Researcher: The target is CusF, the Cu and Ag efflux protein from Gammaproteobacteria.
Target sequence: MVKTSSLAAWGLGLWLAAGTVWAGDAGQALSEGEIRRIDADSQRITLRHGPIENLGMAPMTMRFTLVDGASLEGLAVGDLVRFRAEQRDGAYVVSELQRAD
Starting nanobody, the first parent: QVQLQESGGGLVQAGGSLRLSCAASGRTSSIKLSGWFRQAPGKEREFVAAVDWSDGRTYNADSVKGRFTISRDNAKNTVSLQMNSLKPEDTAVYYCAAATGGDDLYYVFDYWGQGTQVTVSS

Computed backbone of the complex, before any changes:
Amino acid sequence: MVKTSSLAAWGLGLWLAAGTVWAGDAGQALSEGEIRRIDADSQRITLRHGPIENLGMAPMTMRFTLVDGASLEGLAVGDLVRFRAEQRDGAYVVSELQRAD
Amino acid sequence: QVQLQESGGGLVQAGGSLRLSCAASGRTSSIKLSGWFRQAPGKEREFVAAVDWSDGRTYNADSVKGRFTISRDNAKNTVSLQMNSLKPEDTAVYYCAAATGGDDLYYVFDYWGQGTQVTVSS
């Protein structure tokens, strides 16, 4: 009348292998926002964004300059995006930009 | 309409302190977020600090974290910025701003003060 046999051993092995910790999660999270305007000639975008933790910035609407090969390809006004913002030489820039869905 | 008036700017030596104040008048019950921005010569305007009126949450730019403290006096409709350990690179015109527009998660700063000069000498 014992129902506890080898199943527990197999379950433990699978869960341990799936439980790896991602070392890059801290400080790697992208910020989130909505594209309000695209200025393709100047490679700038206006984002209505949530908090930007690495800049200590409140949720607001701001203009950013694209750098480091960040691309507007496939993006339009109204799109939800994930992005990385930085401050370089007194200017706000976006170095990573991708559609959220 | 909301009107904002800054005070407290001036000349101070590096390492010193200064307190800016921003008095809000008009339809102040519509204010959702108050903040401070600054603009140095030849640079874009940059975010300094903000306080959310609904929950009191504060935000501080990394460049001023630990040195500047934003606070709010609900009874007087004023927002203050305590600036400690001032550096020459803090020299700028400081603007008070208020957000009354936008939705619950995203704010639009639509009212601005005239600005007050802060000069930090070495």
The structures and every effect on binding discussed here come from a prediction model, not from laboratory measurement.

Take F109I first, counting positions straight along each chain. F109 sits in the binder's CDR3, and its ring rests against M60, on a strand of the target. What does isoleucine do there?

Modeller: The change is computed to be unfavorable, so the parent stays as it is. The model gives no trustworthy placement for I109, so its contacts are unknown. Isoleucine is still greasy but has no aromatic ring, and the loss of that flat surface against the target's methionine is a plausible reason.

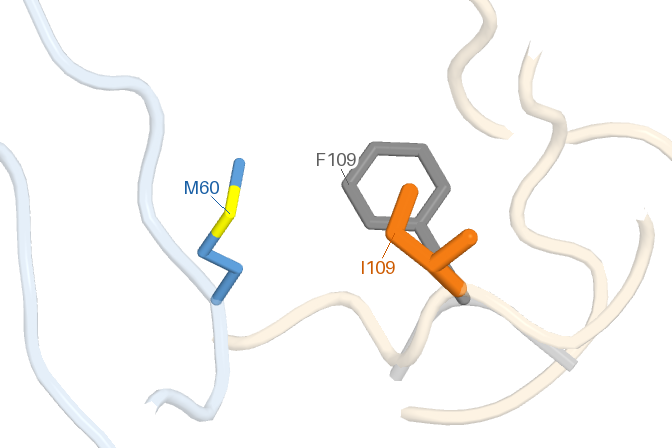
Close-up of F109I with target residue M60; the old side chain is gray, the new one orange and the target blue. Here and below, any dashes link polar atoms that lie close in one sampled model; the description keeps to bonds found in a majority of the models.

Researcher: Next is Y59G, in CDR2. In the parent, Y59 covers A58 and P59, two small nonpolar residues in a loop of the target. Glycine has no side chain at all. How does that variant fare?

Modeller: Predicted binding is much weaker, and the parent is kept. No reliable position emerges for G59. Glycine cannot supply the surface that tyrosine lays over the target's A58 and P59, which probably accounts for much of the drop.

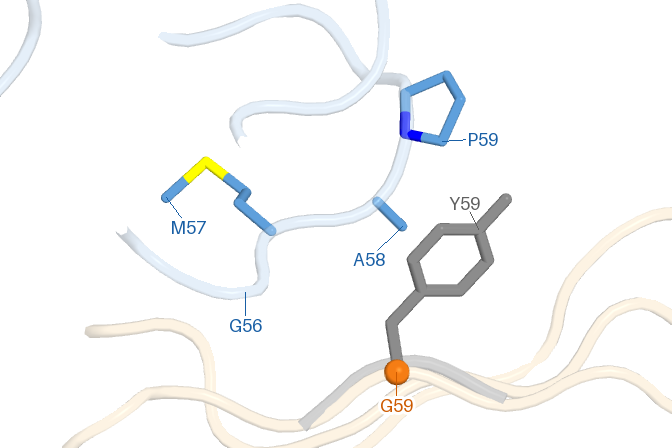
Close-up of Y59G laid onto the earlier design's pose, with target residues G56, M57, A58 and P59.

Researcher: Now A99R, in CDR3. A99 has no lasting contact with the target, so this swaps a small, quiet residue for a long, positively charged one. What follows?

Modeller: Computed binding goes up, and A99R is carried forward into the new parent. The contacts don't readily explain it. R99 has no lasting target contact of its own here. Elsewhere, the binder's Y107 now also lies against the target's P59 and M60. Yet three contacts disappear: the salt bridges from binder R57 to target E53 and from binder D103 to target R48, and the packing of binder Y106 on target H49. The extra cover from Y107 may outweigh those losses, but that is only an inference.

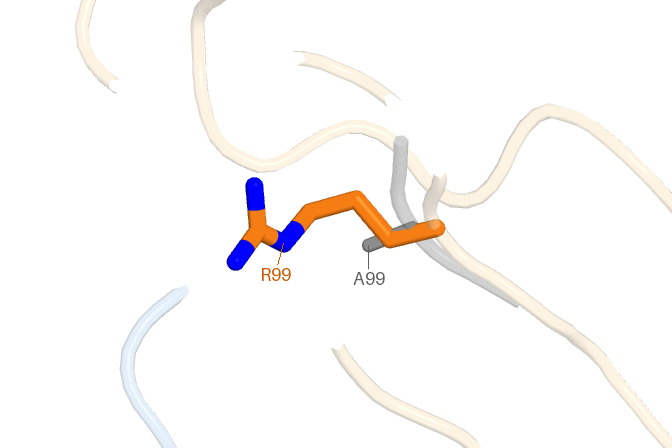
Close-up of A99R; no target residue is close enough to be drawn.

Researcher: With R99 in the parent, F109 still rests on the target's M60. F109Y keeps the ring and adds a hydroxyl. Is that tolerated?

Modeller: It is computed to be strongly unfavorable, and the parent is unchanged. The pose of Y109 is too uncertain to read contacts from. The added polar group may sit poorly beside a nonpolar methionine.

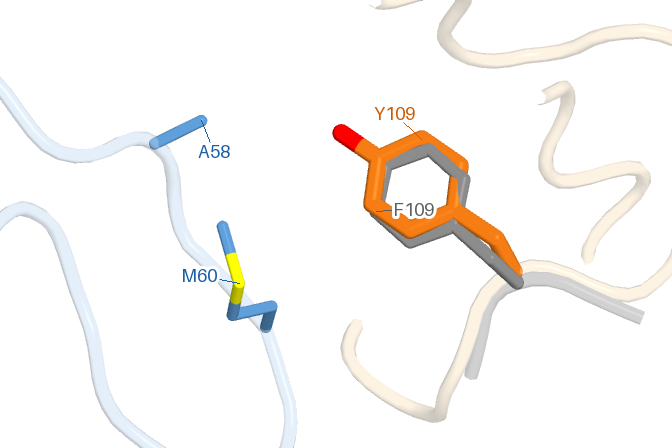
Close-up of F109Y with target residues A58 and M60.

Researcher: Y107E is next, also in CDR3. Y107 packs against the target's P59 and M60, and its backbone pairs with the backbone of the target's T61. What does a negative charge do in that place?

Modeller: Computed binding goes down sharply; the parent stands. E107 has no dependable placement. Glutamate brings charge and no ring, a poor match for the nonpolar surface of the target's P59 and M60.

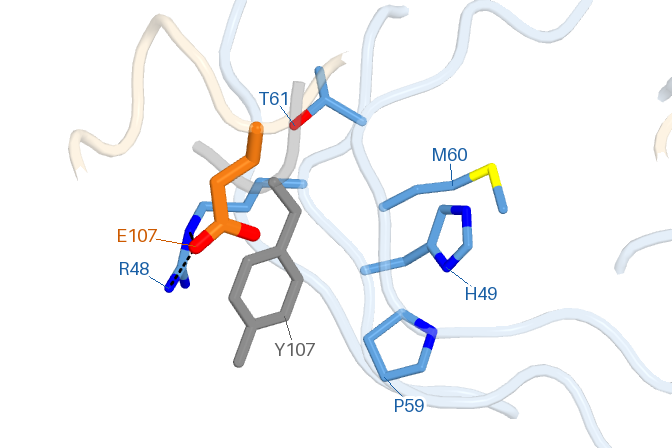
Close-up of Y107E with target residues R48, H49, P59, M60 and T61.

Researcher: Back to CDR2 for Y59E. The tyrosine there still covers the target's A58 and P59. Does glutamate find a use at this position?

Modeller: Not according to the model: predicted binding is far weaker, and the parent remains. Where E59 would sit is unclear. A charged side chain has little to gain from alanine and proline, and it also lacks the aromatic surface.

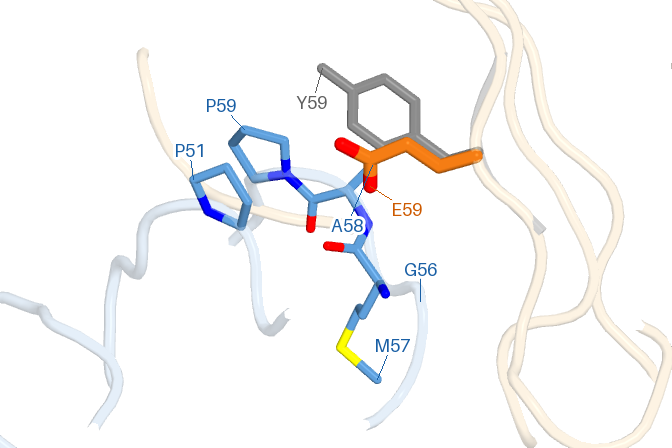
Close-up of Y59E laid onto the earlier design's pose, with target residues P51, G56, M57, A58 and P59.

Researcher: Y59I puts a nonpolar side chain against the same two target residues, A58 and P59. Is greasiness enough?

Modeller: It seems not. The variant is computed to be highly unfavorable, leaving the parent in place, and I59 cannot be positioned with confidence. Isoleucine suits a nonpolar patch in principle, but it is smaller than tyrosine and has no ring, so it probably covers less.

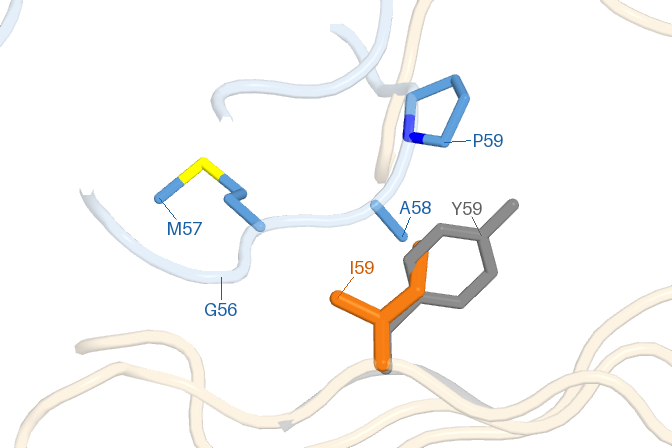
Close-up of Y59I laid onto the earlier design's pose, with target residues G56, M57, A58 and P59.

Researcher: Y107F is a subtle change, removing only a hydroxyl. The parent's Y107 touches the target's P59 and M60 and pairs through its backbone with T61. How much does that one group matter?

Modeller: A great deal, by this prediction: computed binding drops heavily and the parent is retained. F107 has no firm placement. The ring is still there, so the result hints that the hydroxyl matters, although no side-chain hydrogen bond from Y107 to the target appears among the parent's contacts. The reason stays open.

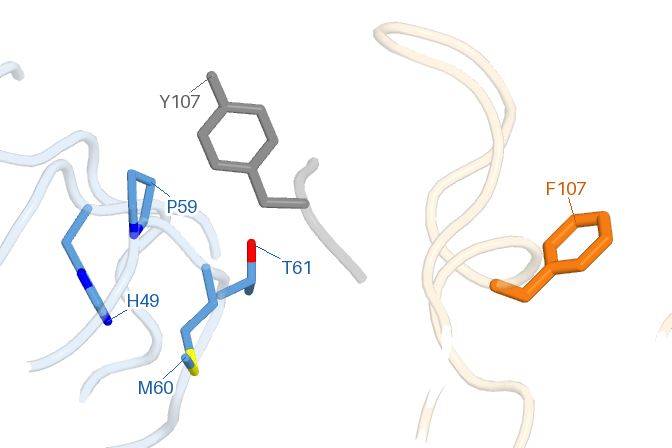
Close-up of Y107F laid onto the earlier design's pose, with target residues H49, P59, M60 and T61.

Researcher: Y107L removes both the hydroxyl and the ring, at the residue that meets the target's P59, M60 and T61. What is the result?

Modeller: Predicted binding is again much weaker, so the parent holds. The model does not settle on a location for L107. Leucine is nonpolar, but it offers neither the aromatic surface nor the polar group of tyrosine.

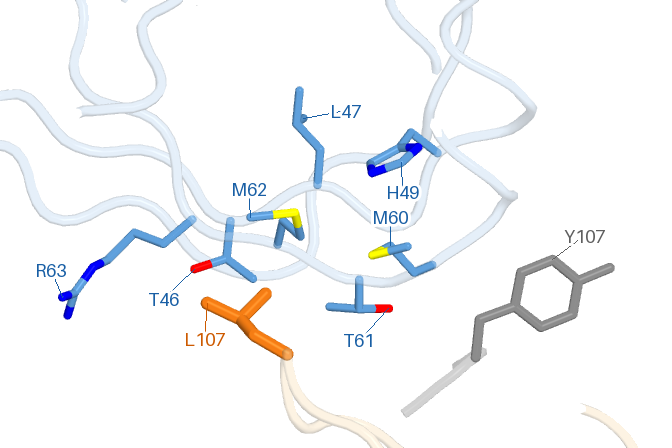
Close-up of Y107L laid onto the earlier design's pose, with target residues T46, L47, H49, M60, T61, M62 and R63.

Researcher: L33H moves to CDR1. L33 only grazes the target's P59. Could histidine, a polar ring, do more?

Modeller: The change is computed to be very unfavorable, and the parent keeps its leucine. No contacts can be assigned to H33 with any certainty. A polar side chain may be costly beside this nonpolar part of the loop, though the slight contact made by L33 hardly explains so large a drop.

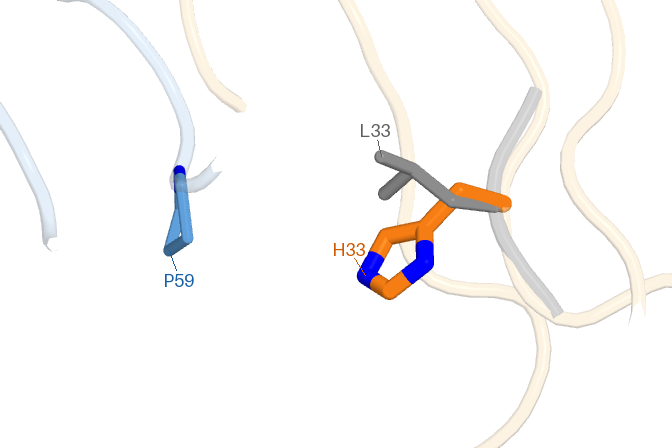
Close-up of L33H laid onto the earlier design's pose, with target residue P59.

Researcher: Y59M tries a long, flexible, nonpolar side chain where Y59 covers the target's A58 and P59. Does the extra length help?

Modeller: Computed binding falls steeply, and the parent is not replaced. M59 is left without a credible pose. Methionine reaches further than isoleucine but still has no ring, which fits the idea that aromatic surface counts here.

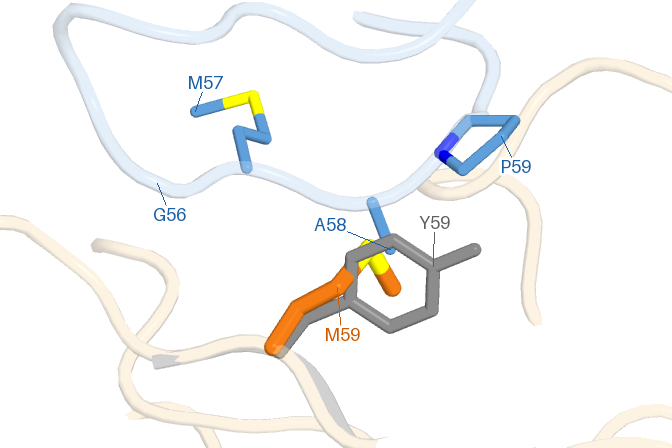
Close-up of Y59M laid onto the earlier design's pose, with target residues G56, M57, A58 and P59.

Researcher: Y59S keeps a hydroxyl but on a very small side chain, facing the same A58 and P59 of the target. What then?

Modeller: Predicted binding is far weaker once more; the parent continues. The placement of S59 is not reliable. Serine is probably too small to replace the tyrosine's cover, and its hydroxyl alone does not make up for that.

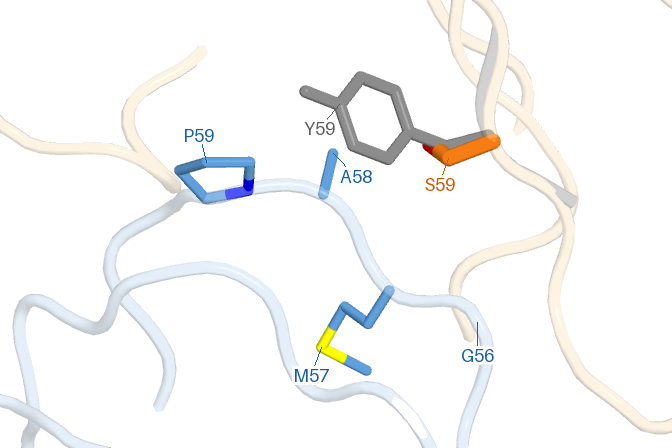
Close-up of Y59S laid onto the earlier design's pose, with target residues G56, M57, A58 and P59.

Researcher: Y59L is another nonpolar replacement for the tyrosine over the target's A58 and P59. Is leucine's shape any better suited?

Modeller: The model says no, by a wide margin: the variant is computed to be unfavorable and the parent is kept. L59 has no well-defined position. Like the other aliphatic side chains, leucine has no flat ring to offer.

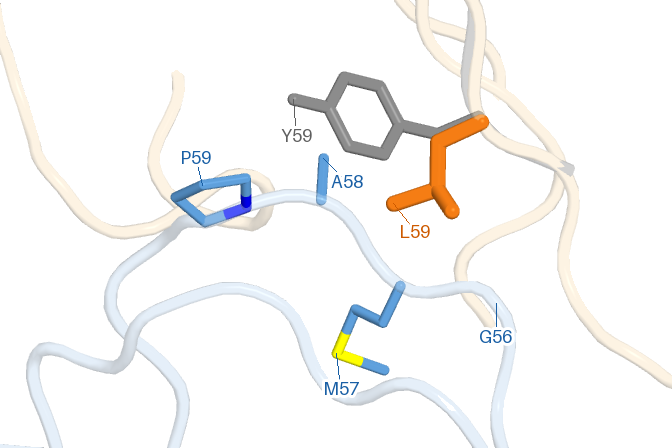
Close-up of Y59L laid onto the earlier design's pose, with target residues G56, M57, A58 and P59.

Researcher: Y107D brings a short, negatively charged side chain to the CDR3 position that packs on the target's P59 and M60 and pairs with T61. How does it do?

Modeller: Computed binding goes down by a large amount, and the parent is untouched. D107 cannot be placed with assurance. Aspartate is small and charged, so it probably gives up most of the nonpolar contact that tyrosine makes.

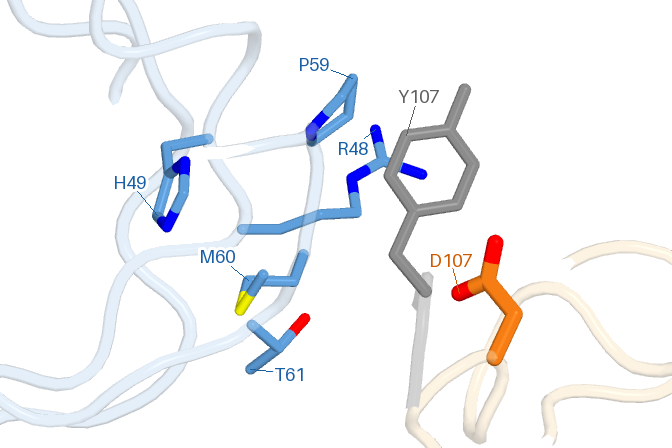
Close-up of Y107D laid onto the earlier design's pose, with target residues R48, H49, P59, M60 and T61.

Researcher: L33M returns to CDR1, where leucine just grazes the target's P59. This swaps one nonpolar side chain for a longer, more flexible one. Does it change much?

Modeller: Yes: predicted binding is much stronger, and L33M joins A99R in the new parent. M33 now packs against the target's A58. The likely reason is that methionine stays nonpolar while reaching further, so it can use a surface that leucine leaves bare.

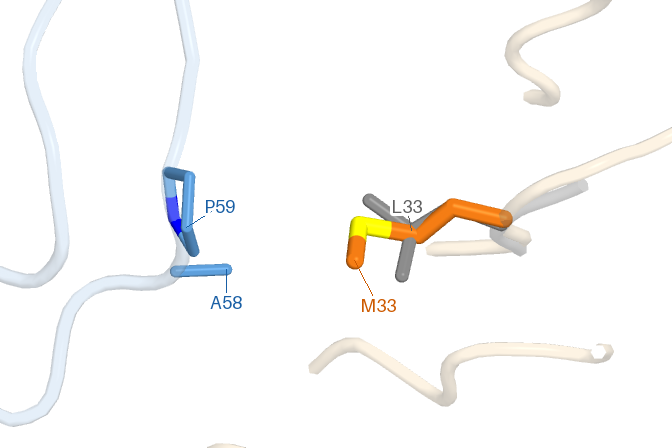
Close-up of L33M with target residues A58 and P59.

Researcher: F109Y can now be asked again, in a parent that carries both R99 and M33. F109 still packs on the target's M60. Does the new background make room for the hydroxyl?

Modeller: It does not; the change is computed to be strongly unfavorable, and the parent stays. This time Y109 does have a readable pose, and it still packs on the target's M60. What goes missing is elsewhere: M33 no longer packs on the target's A58, and the backbone hydrogen bond from binder Y106 to target T61 is gone. The extra polar group may disturb its surroundings even though its own contact survives.

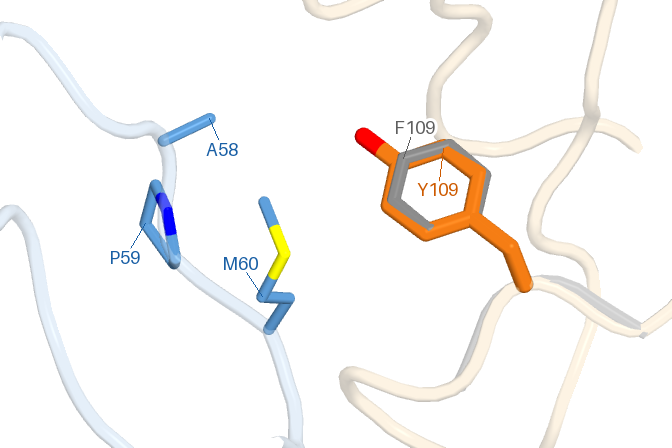
Close-up of F109Y with target residues A58, P59 and M60.

Researcher: F109E puts a negative charge where the phenylalanine meets the target's M60. What does the model make of it?

Modeller: Computed binding collapses relative to the parent, which is retained. E109 has no pose worth interpreting. Glutamate loses the ring and sets a charge beside a nonpolar side chain, a poor match on both counts.

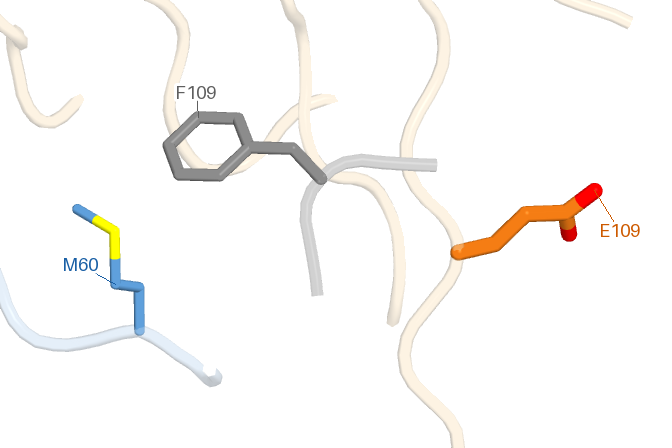
Close-up of F109E laid onto the earlier design's pose, with target residue M60.

Researcher: Y59Q offers a polar but uncharged side chain in CDR2, in place of the tyrosine that covers the target's A58 and P59. Does avoiding the charge rescue the position?

Modeller: No, predicted binding is far weaker here too, and the parent stands. Q59 is not confidently placed. Glutamine is fairly long, but it is polar and has no ring, so it probably covers the two nonpolar target residues poorly.

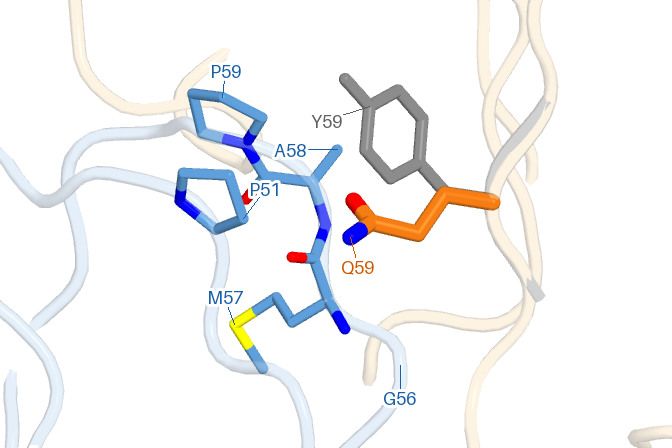
Close-up of Y59Q laid onto the earlier design's pose, with target residues P51, G56, M57, A58 and P59.

Researcher: Which design comes out best overall?

Modeller: The starting nanobody with A99R and L33M. Its predicted binding is much stronger than the start's, though the modelled interface deserves only moderate confidence.
Best design: QVQLQESGGGLVQAGGSLRLSCAASGRTSSIKMSGWFRQAPGKEREFVAAVDWSDGRTYNADSVKGRFTISRDNAKNTVSLQMNSLKPEDTAVYYCAARTGGDDLYYVFDYWGQGTQVTVSS

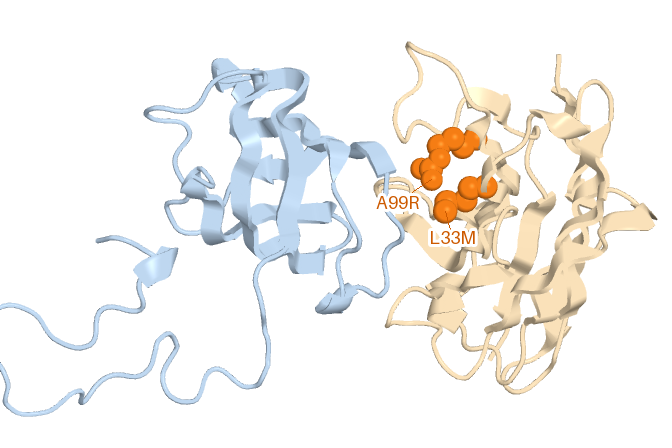
The whole final complex, with the target pale blue, the binder pale orange, and the changed side chains M33 and R99 as orange spheres.

Researcher: So what does this target want from a binder?

Modeller: The predictions favor a mostly nonpolar, partly aromatic surface laid over the target's M57 to M60, with a few polar contacts around it.

Position 59 wants tyrosine. Small, aliphatic, polar and charged replacements all fare far worse, which points to the ring, although no other aromatic residue is tried. Position 107 also wants tyrosine, and here a ring alone is not enough, because phenylalanine fails too; why the hydroxyl matters is unresolved. Position 109 wants phenylalanine: isoleucine is worse, while tyrosine, in two different parents, and glutamate are far worse.

Position 33 favors a flexible nonpolar side chain. Methionine is much better than leucine, and histidine much worse. At position 99, arginine is better than alanine. In the final model its side chain hydrogen-bonds to the backbone of the target's P59, but that contact is absent when A99R first appears, so it cannot explain the original gain.

The framework contributes as well. F37 and F47 pack on the target's M60, F47 also covers M57 and A58, E46 hydrogen-bonds to Q87, and E44 packs on A91. None of these is varied, so their importance is inferred from contacts alone.

What the predictions advise against is charge at 59, 107 or 109, and trimming the aromatic residues there. They also caution against judging a change only by its own contacts: A99R improves the computed result while two salt bridges vanish, and F109Y keeps its contact with M60 yet does far worse.